An isoleucine flanked by prolines, in a loop near the N terminus, is the landmark of the binding site on this target, an SseB family protein from Actinomycetes. The binder is an 84-residue minibinder.

Target sequence: MSEANGESRRPIPPVLYVPTTGQRSDFGSEVELRRLADGRTALLAYTALDRLADCCGPYQPWALIPTERLDEIGREEPFDIILVDTSIPEEARRPAEVQ

Starting binder: MSELEREERMLIERIELAEIALRENEELFKKAPSKRRRRYRINGENFVEAGAEWYKSNIKPLKAYLKRLRAELKEVREARKAAQ

Modelled complex:
């Protein structure tokens, strides 16, 4: 297979499901960055919707963002690392709305 | 709303999301590049555009996941009927 996979290049689709805060600003949806235990700020991204649901829970808001635009997003909301298809702890997930 | 009602609603929504994901992977499998793959550099980290093998590898697990969800939904619906 491709040499790209042997060096730290990871496969990534051209569009990603990115967790958002659920709030809409005049300038679009706000991505939801997360603080890691080592102090770094991560942008989470998911390659498929079922993965987002499994990793972040069924109540996580999201938006579709072209992969080529992630650096642009980082200029407005700085992050240190992108985490692809990474599960978050259950206690960090959005709860169901009380009804 | 009872717990069974909440569970049914959640399963229906999850099934809809998984169906969307399956269709997207099947579509991207057909459209995925076979020759040149775009490269991205994001925050100093290198990535490469996913190829058809990536999308194909997702299809079977998504179908199995859907089968599981539909079975769970059926069970919840039967339990709700038995509780009426």
């Amino acid at each position: 297979m491709s040499e790209a996979n042997g060096e730290s290049r990871r496969p990534i689709p051209p569009v990603l499901y990115v967790p958002t805060t659920g709030q809409r600003s005049d300038f679009g949806s706000e991505v939801e960055l997360r603080r890691l235990a080592d102090g770094r700020t991560a942008l989470l991204a998911y390659t498929a919707l079922d993965r987002l649901a499994d990793c972040c829970g069924p109540y996580q808001p999201w938006a579709l963002i072209p992969t080529e635009r992630l650096d642009e997003i980082g200029r407005e909301e700085p992050f240190d690392i992108i985490l692809v298809d990474t599960s978050i702890p259950e206690e960090a997930r959005r709860p169901a709305e009380v009804q | 709303m009872s717990e069974l009602e909440r569970e049914e609603r959640m399963l229906i929504e999850r099934i809809e999301l998984a169906e969307i994901a399956l269709r997207e992977n099947e579509e991207l499998f057909k459209k995925a590049p076979s020759k040149r793959r775009r490269r991205y550099r994001i925050n100093g980290e290198n990535f490469v555009e996913a190829g058809a093998e990536w999308y194909k590898s997702n299809i079977k697990p998504l179908k199995a996941y859907l089968k599981r969800l539909r079975a769970e939904l059926k069970e919840v619906r039967e339990a709700r009927k038995a509780a009426q």

All structures and outcomes here are computed predictions, not laboratory measurements. Each trial changes the template, meaning the best binder so far, and is judged against it.

## Trial 1: M10F and P61R

Binder Met10 lies in the first helix and Pro61 in the second; their partners are unknown, because the starting design cannot be placed reliably on the target. Consider M10F with P61R, which tends to improve predicted binding and becomes the template. Arg61 forms a salt bridge with target Asp50, despite lying against the like-charged target Arg51, while Phe10 finds no lasting partner. Removing a proline may also steady the helix.

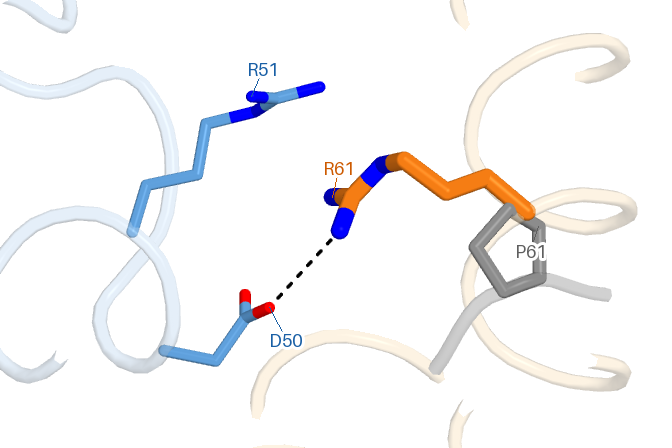
P61R beside target Asp50 and Arg51, with the old side chain gray, the new one orange and target residues blue. These views use one predicted model apiece and draw its polar contacts as dashes; the text counts only contacts that most of the models share.

## Trial 2: E24L and R41N

Binder Glu24, in the first helix, hydrogen-bonds to target Tyr17, and Arg41, in the binder's first strand, grazes target Asp71. Predicted outcome for E24L with R41N: a large gain of affinity, and both are kept. The binder shifts, bringing its Leu24 against target Leu64 and its Phe10 against target Ala96 and Glu97; Asn41 has no stable contact. Leucine probably suits this nonpolar patch better than a carboxylate does.

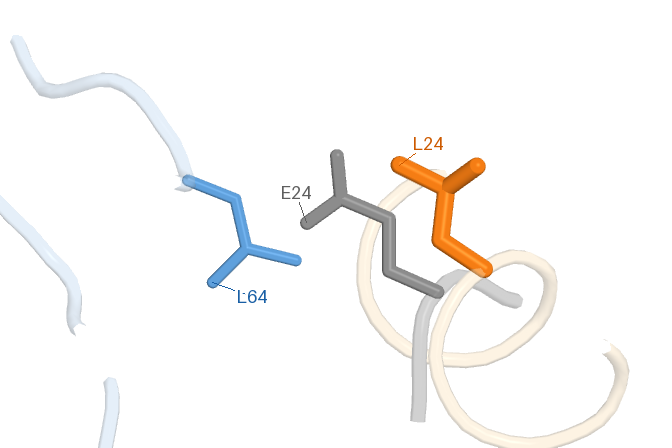
E24L beside target Leu64, with the old binder laid onto the new pose.

## Trial 3: R61K and Y65M

Binder Arg61 pairs with target Asp50 and touches Ala48; a turn along, binder Tyr65 covers target Leu49 and Asp50. If R61K and Y65M are applied, predicted binding falls sharply, so the template stands. Lys61 keeps the salt bridge but loses target Ala48, and Met65 retains tyrosine's partners. The flat guanidinium and aromatic groups may fit this surface better than flexible chains.

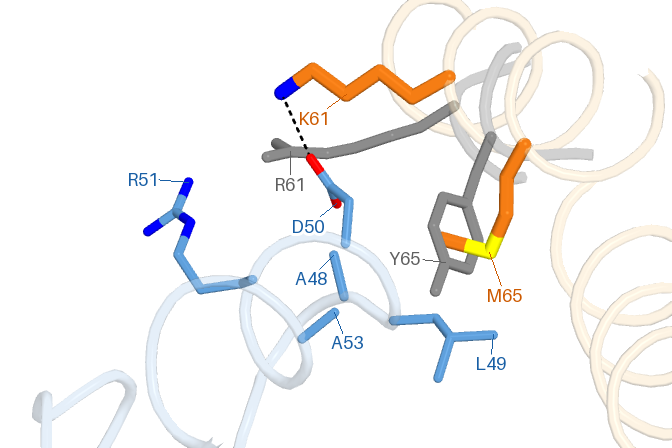
R61K and Y65M with target Ala48, Leu49, Asp50, Arg51 and Ala53.

## Trial 4: A21W and F47Y

Binder Ala21, in the first helix, just reaches target Tyr17, Leu49 and Trp62. Binder Phe47, in the second strand, rests on target Arg10 and Ile12. A21W with F47Y makes modelled binding much weaker, and both are dropped. Tyr47 keeps the same partners, while Trp21 meets target Val15, Tyr17 and Leu64 as the binder moves. Its bulk may force a less favorable seating.

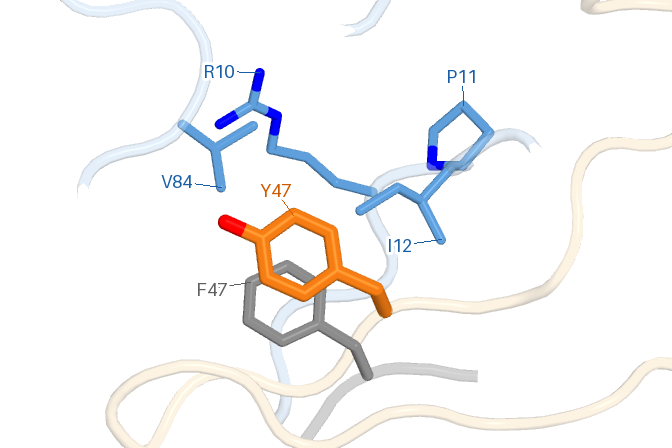
F47Y with target Arg10, Pro11, Ile12 and Val84.

## Trial 5: F47Y and R68G

Binder Phe47, over target Arg10 and Ile12, now changes alongside binder Arg68, which skims target Asp50 from the second helix. According to the prediction, the F47Y and R68G variant binds about as well as the template, which is retained. In a shifted pose, Tyr47 adds target Val84 and Gly68 has no partner. Tyrosine thus seems tolerable here, pointing to Trp21 as the likelier problem in the previous trial.

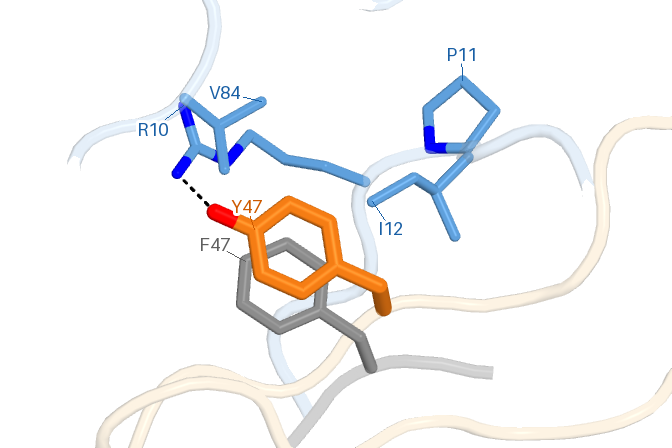
F47Y among target Arg10, Pro11, Ile12 and Val84.

## Trial 6: F10E and Y65H

Binder Phe10 lies against target Tyr59, Ala96 and Glu97, and binder Tyr65 against target Leu49 and Asp50. For the binder carrying F10E and Y65H, predicted association is strongly disfavored, and neither is kept. Glu10 hydrogen-bonds to the backbone of target Glu97 but sits near its negative charge, while His65 loses its hold. Repulsion and lost packing could both contribute.

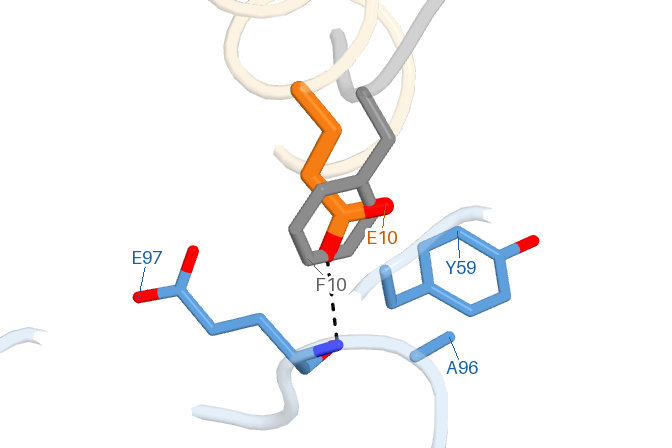
F10E with target Tyr59, Ala96 and Glu97.

## Trial 7: N25D and R68K

Binder Asn25, in the first helix, hydrogen-bonds to target Tyr17; binder Arg68 brushes target Asp50. Consider N25D with R68K, which tends to leave predicted binding alone, so the template stays. Neither new residue holds a contact, but the binder resettles with its Ala21 on target Leu49 and its Leu28 on target Pro14. The hydrogen bond appears dispensable, or is offset by this packing.

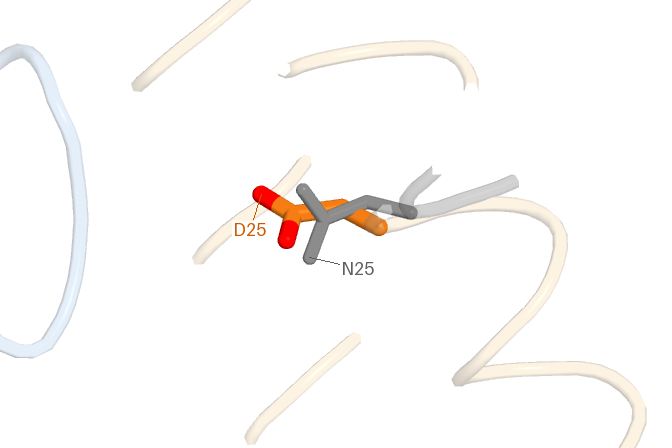
N25D, with the old binder laid onto the new pose and no target residue near enough to draw.

## Trial 8: F10I and L24V

Binder Phe10 spans target Tyr59, Ala96 and Glu97, and binder Leu24 meets target Leu64. Predicted outcome for F10I with L24V: loss of affinity, and the pair is set aside. Ile10 retains only target Tyr59, while Val24 still reaches target Leu64. Both replacements are smaller and beta-branched, which may cost buried surface and helix stability.

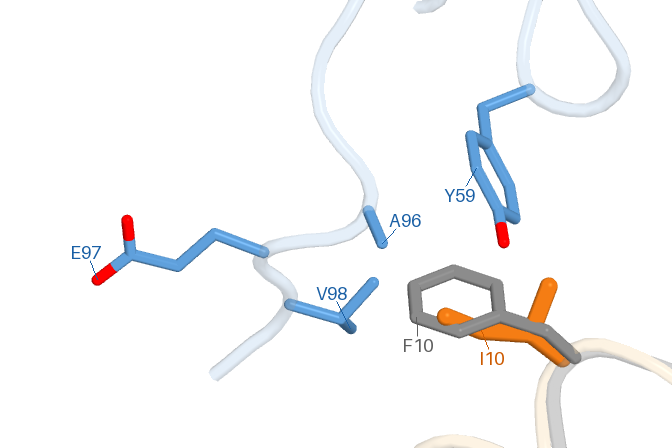
F10I with target Tyr59, Ala96, Glu97 and Val98.

## Trial 9: R14F and W54K

Binder Arg14, in the first helix, leans on target Pro58; binder Trp54, in the second, covers target Pro13, Pro14 and Val15. If R14F and W54K are applied, expected binding drops steeply, and the template is unchanged. In the shifted complex, Phe14 only grazes the target. Lys54 hydrogen-bonds to target Thr47 but approaches target Arg51, plausibly trading nonpolar packing for charge repulsion.

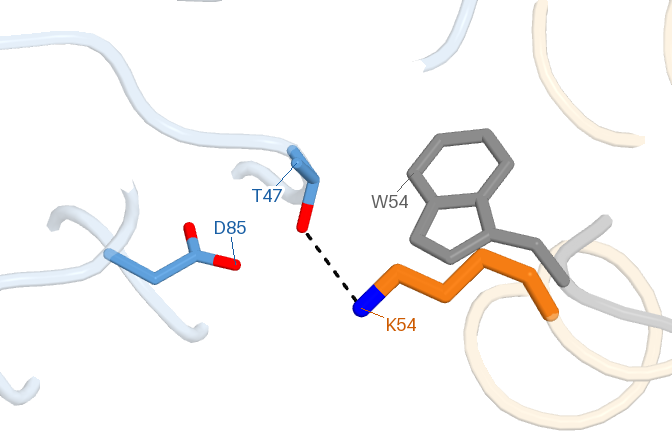
W54K with target Thr47 and Asp85, the old binder laid onto the new pose.

## Trial 10: N46D and V48I

In the binder's second strand, Asn46 lightly touches target Arg9, and Val48 hydrogen-bonds backbone to backbone with target Ile12. N46D with V48I makes computed binding weaker, and neither is adopted. Ile48 extends the backbone pairing to target Arg10, while Asp46 stays peripheral. Elsewhere, binder Trp54 loses target Pro14 and binder Asn58 loses target Tyr17. The local contacts do not explain the decline.

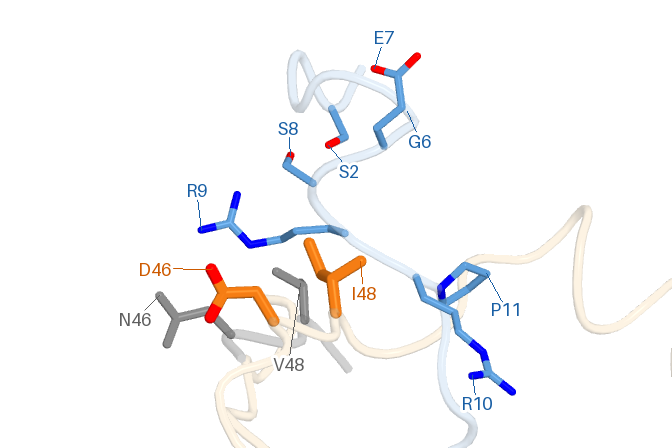
V48I and N46D beside target Ser8, Arg9, Arg10 and Pro11.

## Trial 11: E16K and A50P

Binder Glu16, in the first helix, has no regular partner; binder Ala50, in a loop, shares a backbone hydrogen bond with target Ile12. According to the prediction, the E16K and A50P variant binds better than the template, and replaces it. Pro50 gives up that bond and nestles against target Ile12 and Pro13. The pose adjusts, setting binder Phe10 on target Pro58 and binder Leu17 on target Trp62. Proline may add nonpolar contact while stiffening the loop, though Lys16, still unengaged, could help indirectly.

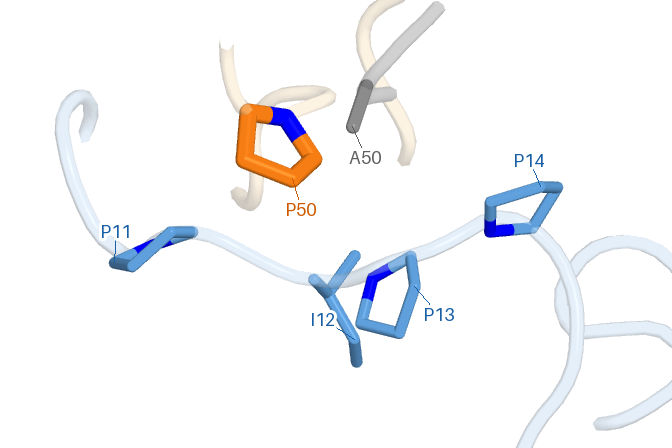
A50P with target Pro11, Ile12, Pro13 and Pro14.

## Trial 12: A18R and P50G

Binder Ala18, in the first helix, scarcely reaches target Leu49, while binder Pro50 sits on target Ile12 and Pro13. For the binder carrying A18R and P50G, modelled association is strongly disfavored, and the template holds. Arg18 gains a salt bridge to target Asp54, and Gly50 restores the backbone bond to target Ile12, but binder Phe10 and Ala21 lose their packing. A looser loop or crowding by arginine may outweigh the polar gains.

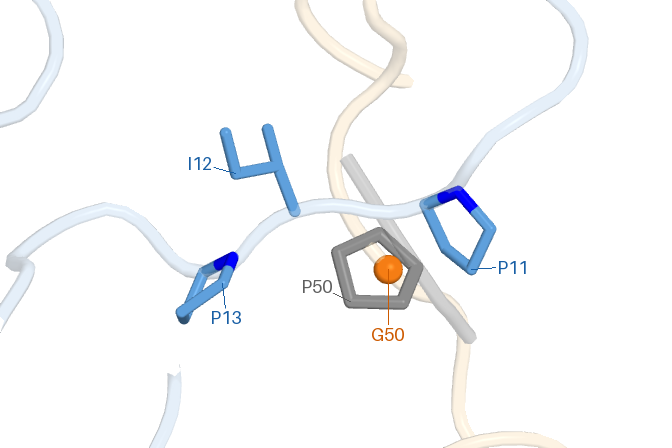
P50G with target Pro11, Ile12 and Pro13.

## Trial 13: F10G and Y40F

Binder Phe10 now rests on target Pro58 and Tyr59; binder Tyr40, in the first strand, contacts target Ile12, Thr67 and Glu68. Consider F10G with Y40F, which tends to worsen predicted binding and is not carried forward. Gly10 has no side chain to offer, and Phe40, lacking the hydroxyl, loses target Glu68. Either loss could be responsible.

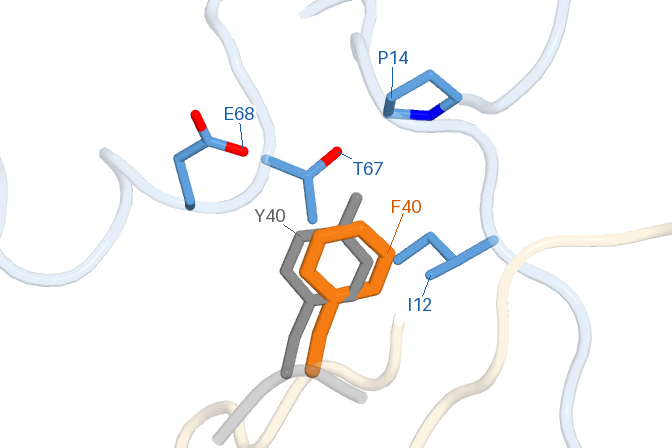
Y40F with target Ile12, Pro14, Thr67 and Glu68.

## Trial 14: N41R and W54F

Binder Asn41 grazes target Asp71, and binder Trp54 now lies on target Pro11, Pro13 and Thr47. Predicted outcome for N41R with W54F: gain of affinity, giving a new template. The restored Arg41 and the new Phe54 keep their predecessors' partners, so contacts leave the gain unexplained. The smaller ring may simply fit more comfortably.

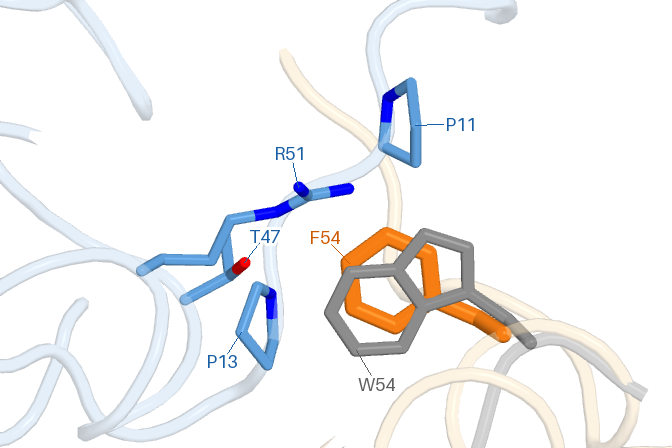
W54F with target Pro11, Pro13, Thr47 and Arg51.

## Trial 15: L24W and R38W

Binder Leu24 now touches target Val15, and binder Arg38, in a loop, forms a salt bridge with target Glu68. If L24W and R38W are applied, predicted binding falls sharply, and both are discarded. No reliable complex emerges, so new contacts cannot be read. Crowding at position 24 and removal of the charge pair are both plausible causes.

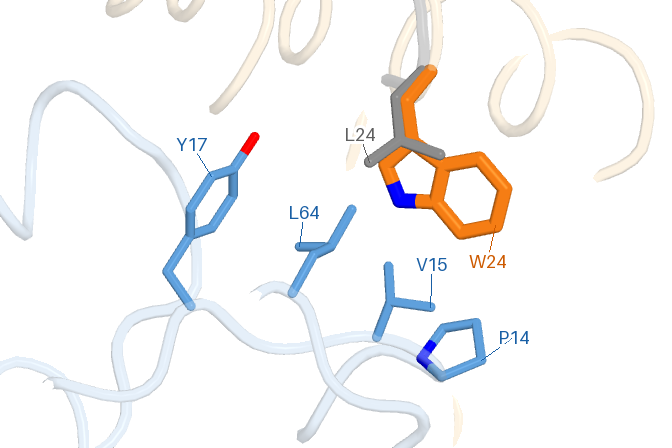
L24W with target Pro14, Val15, Tyr17 and Leu64, the variant laid onto the earlier design's pose.

## Trial 16: E3D and F54N

Binder Glu3, early in the first helix, has no lasting contact, whereas binder Phe54 covers target Pro11, Pro13 and Thr47. E3D with F54N makes predicted binding weaker, leaving the template in place. Neither replacement engages the target. The likelier cause is Asn54, whose small polar amide cannot cover prolines as a ring does.

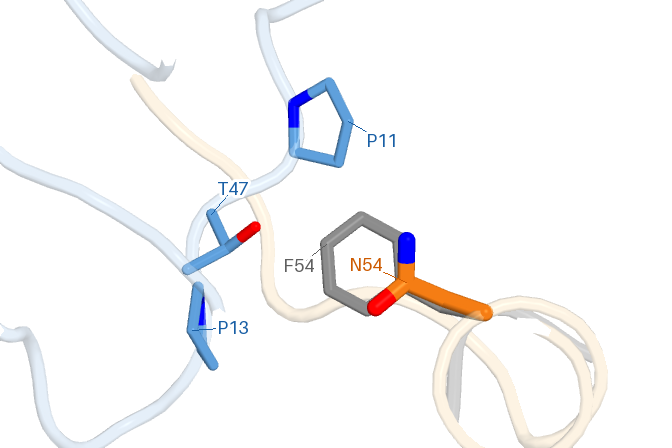
F54N with target Pro11, Pro13 and Thr47.

## Trial 17: R61I and L62N

Binder Arg61 bridges to target Asp50 and lies along target Arg51; neighboring binder Leu62 also presses on that aspartate. According to the prediction, the R61I and L62N variant binds far worse than the template, which is kept. Ile61 touches target Asp50 without pairing with its charge, and Asn62 hardly reaches it. The lost salt bridge and thinner packing probably both matter.

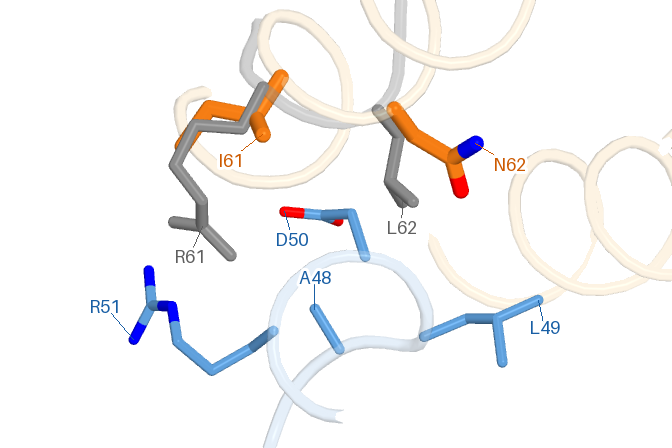
R61I and L62N with target Ala48, Leu49, Asp50 and Arg51.

## The resulting design

The best design is the template from trial 14, which differs from the start by M10F, E16K, E24L, A50P, W54F and P61R. It is predicted to bind far better than the start, with a confidently modelled interface.

Final binder: MSELEREERFLIERIKLAEIALRLNEELFKKAPSKRRRRYRINGENFVEPGAEFYKSNIKRLKAYLKRLRAELKEVREARKAAQ

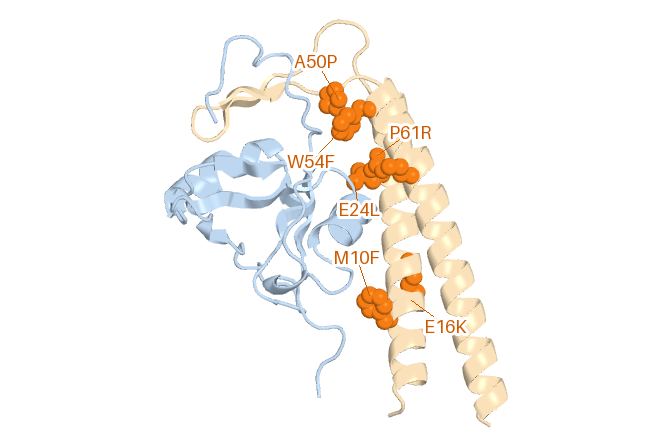
The final complex, with the target pale blue, the binder pale orange and side chains that differ from the start as orange spheres.

## What the target asks of a binder

Because changes came in pairs, preferences at single positions are inferences. Around the target's proline-flanked Ile12, the predictions favor backbone pairing through binder Val48 and a set of binder rings: Tyr40, phenylalanine or tyrosine at 47, Pro50, and an aromatic at 54, phenylalanine in the best design.

Along the binder's first helix, they favor Phe10 against target Pro58 and Tyr59, small residues at 18 and 21, and a medium-sized nonpolar leucine at 24. At target Asp50, they favor binder Arg61 supported by Leu62 and Tyr65, while binder Arg38 complements target Glu68.

The predictions disfavor designs with tryptophan at binder position 21 or 24, glycine at 50, lysine or asparagine at 54, or replacements for Phe10, Arg61 or Tyr65. They also caution against adding a hydrogen bond or salt bridge at the expense of existing nonpolar packing.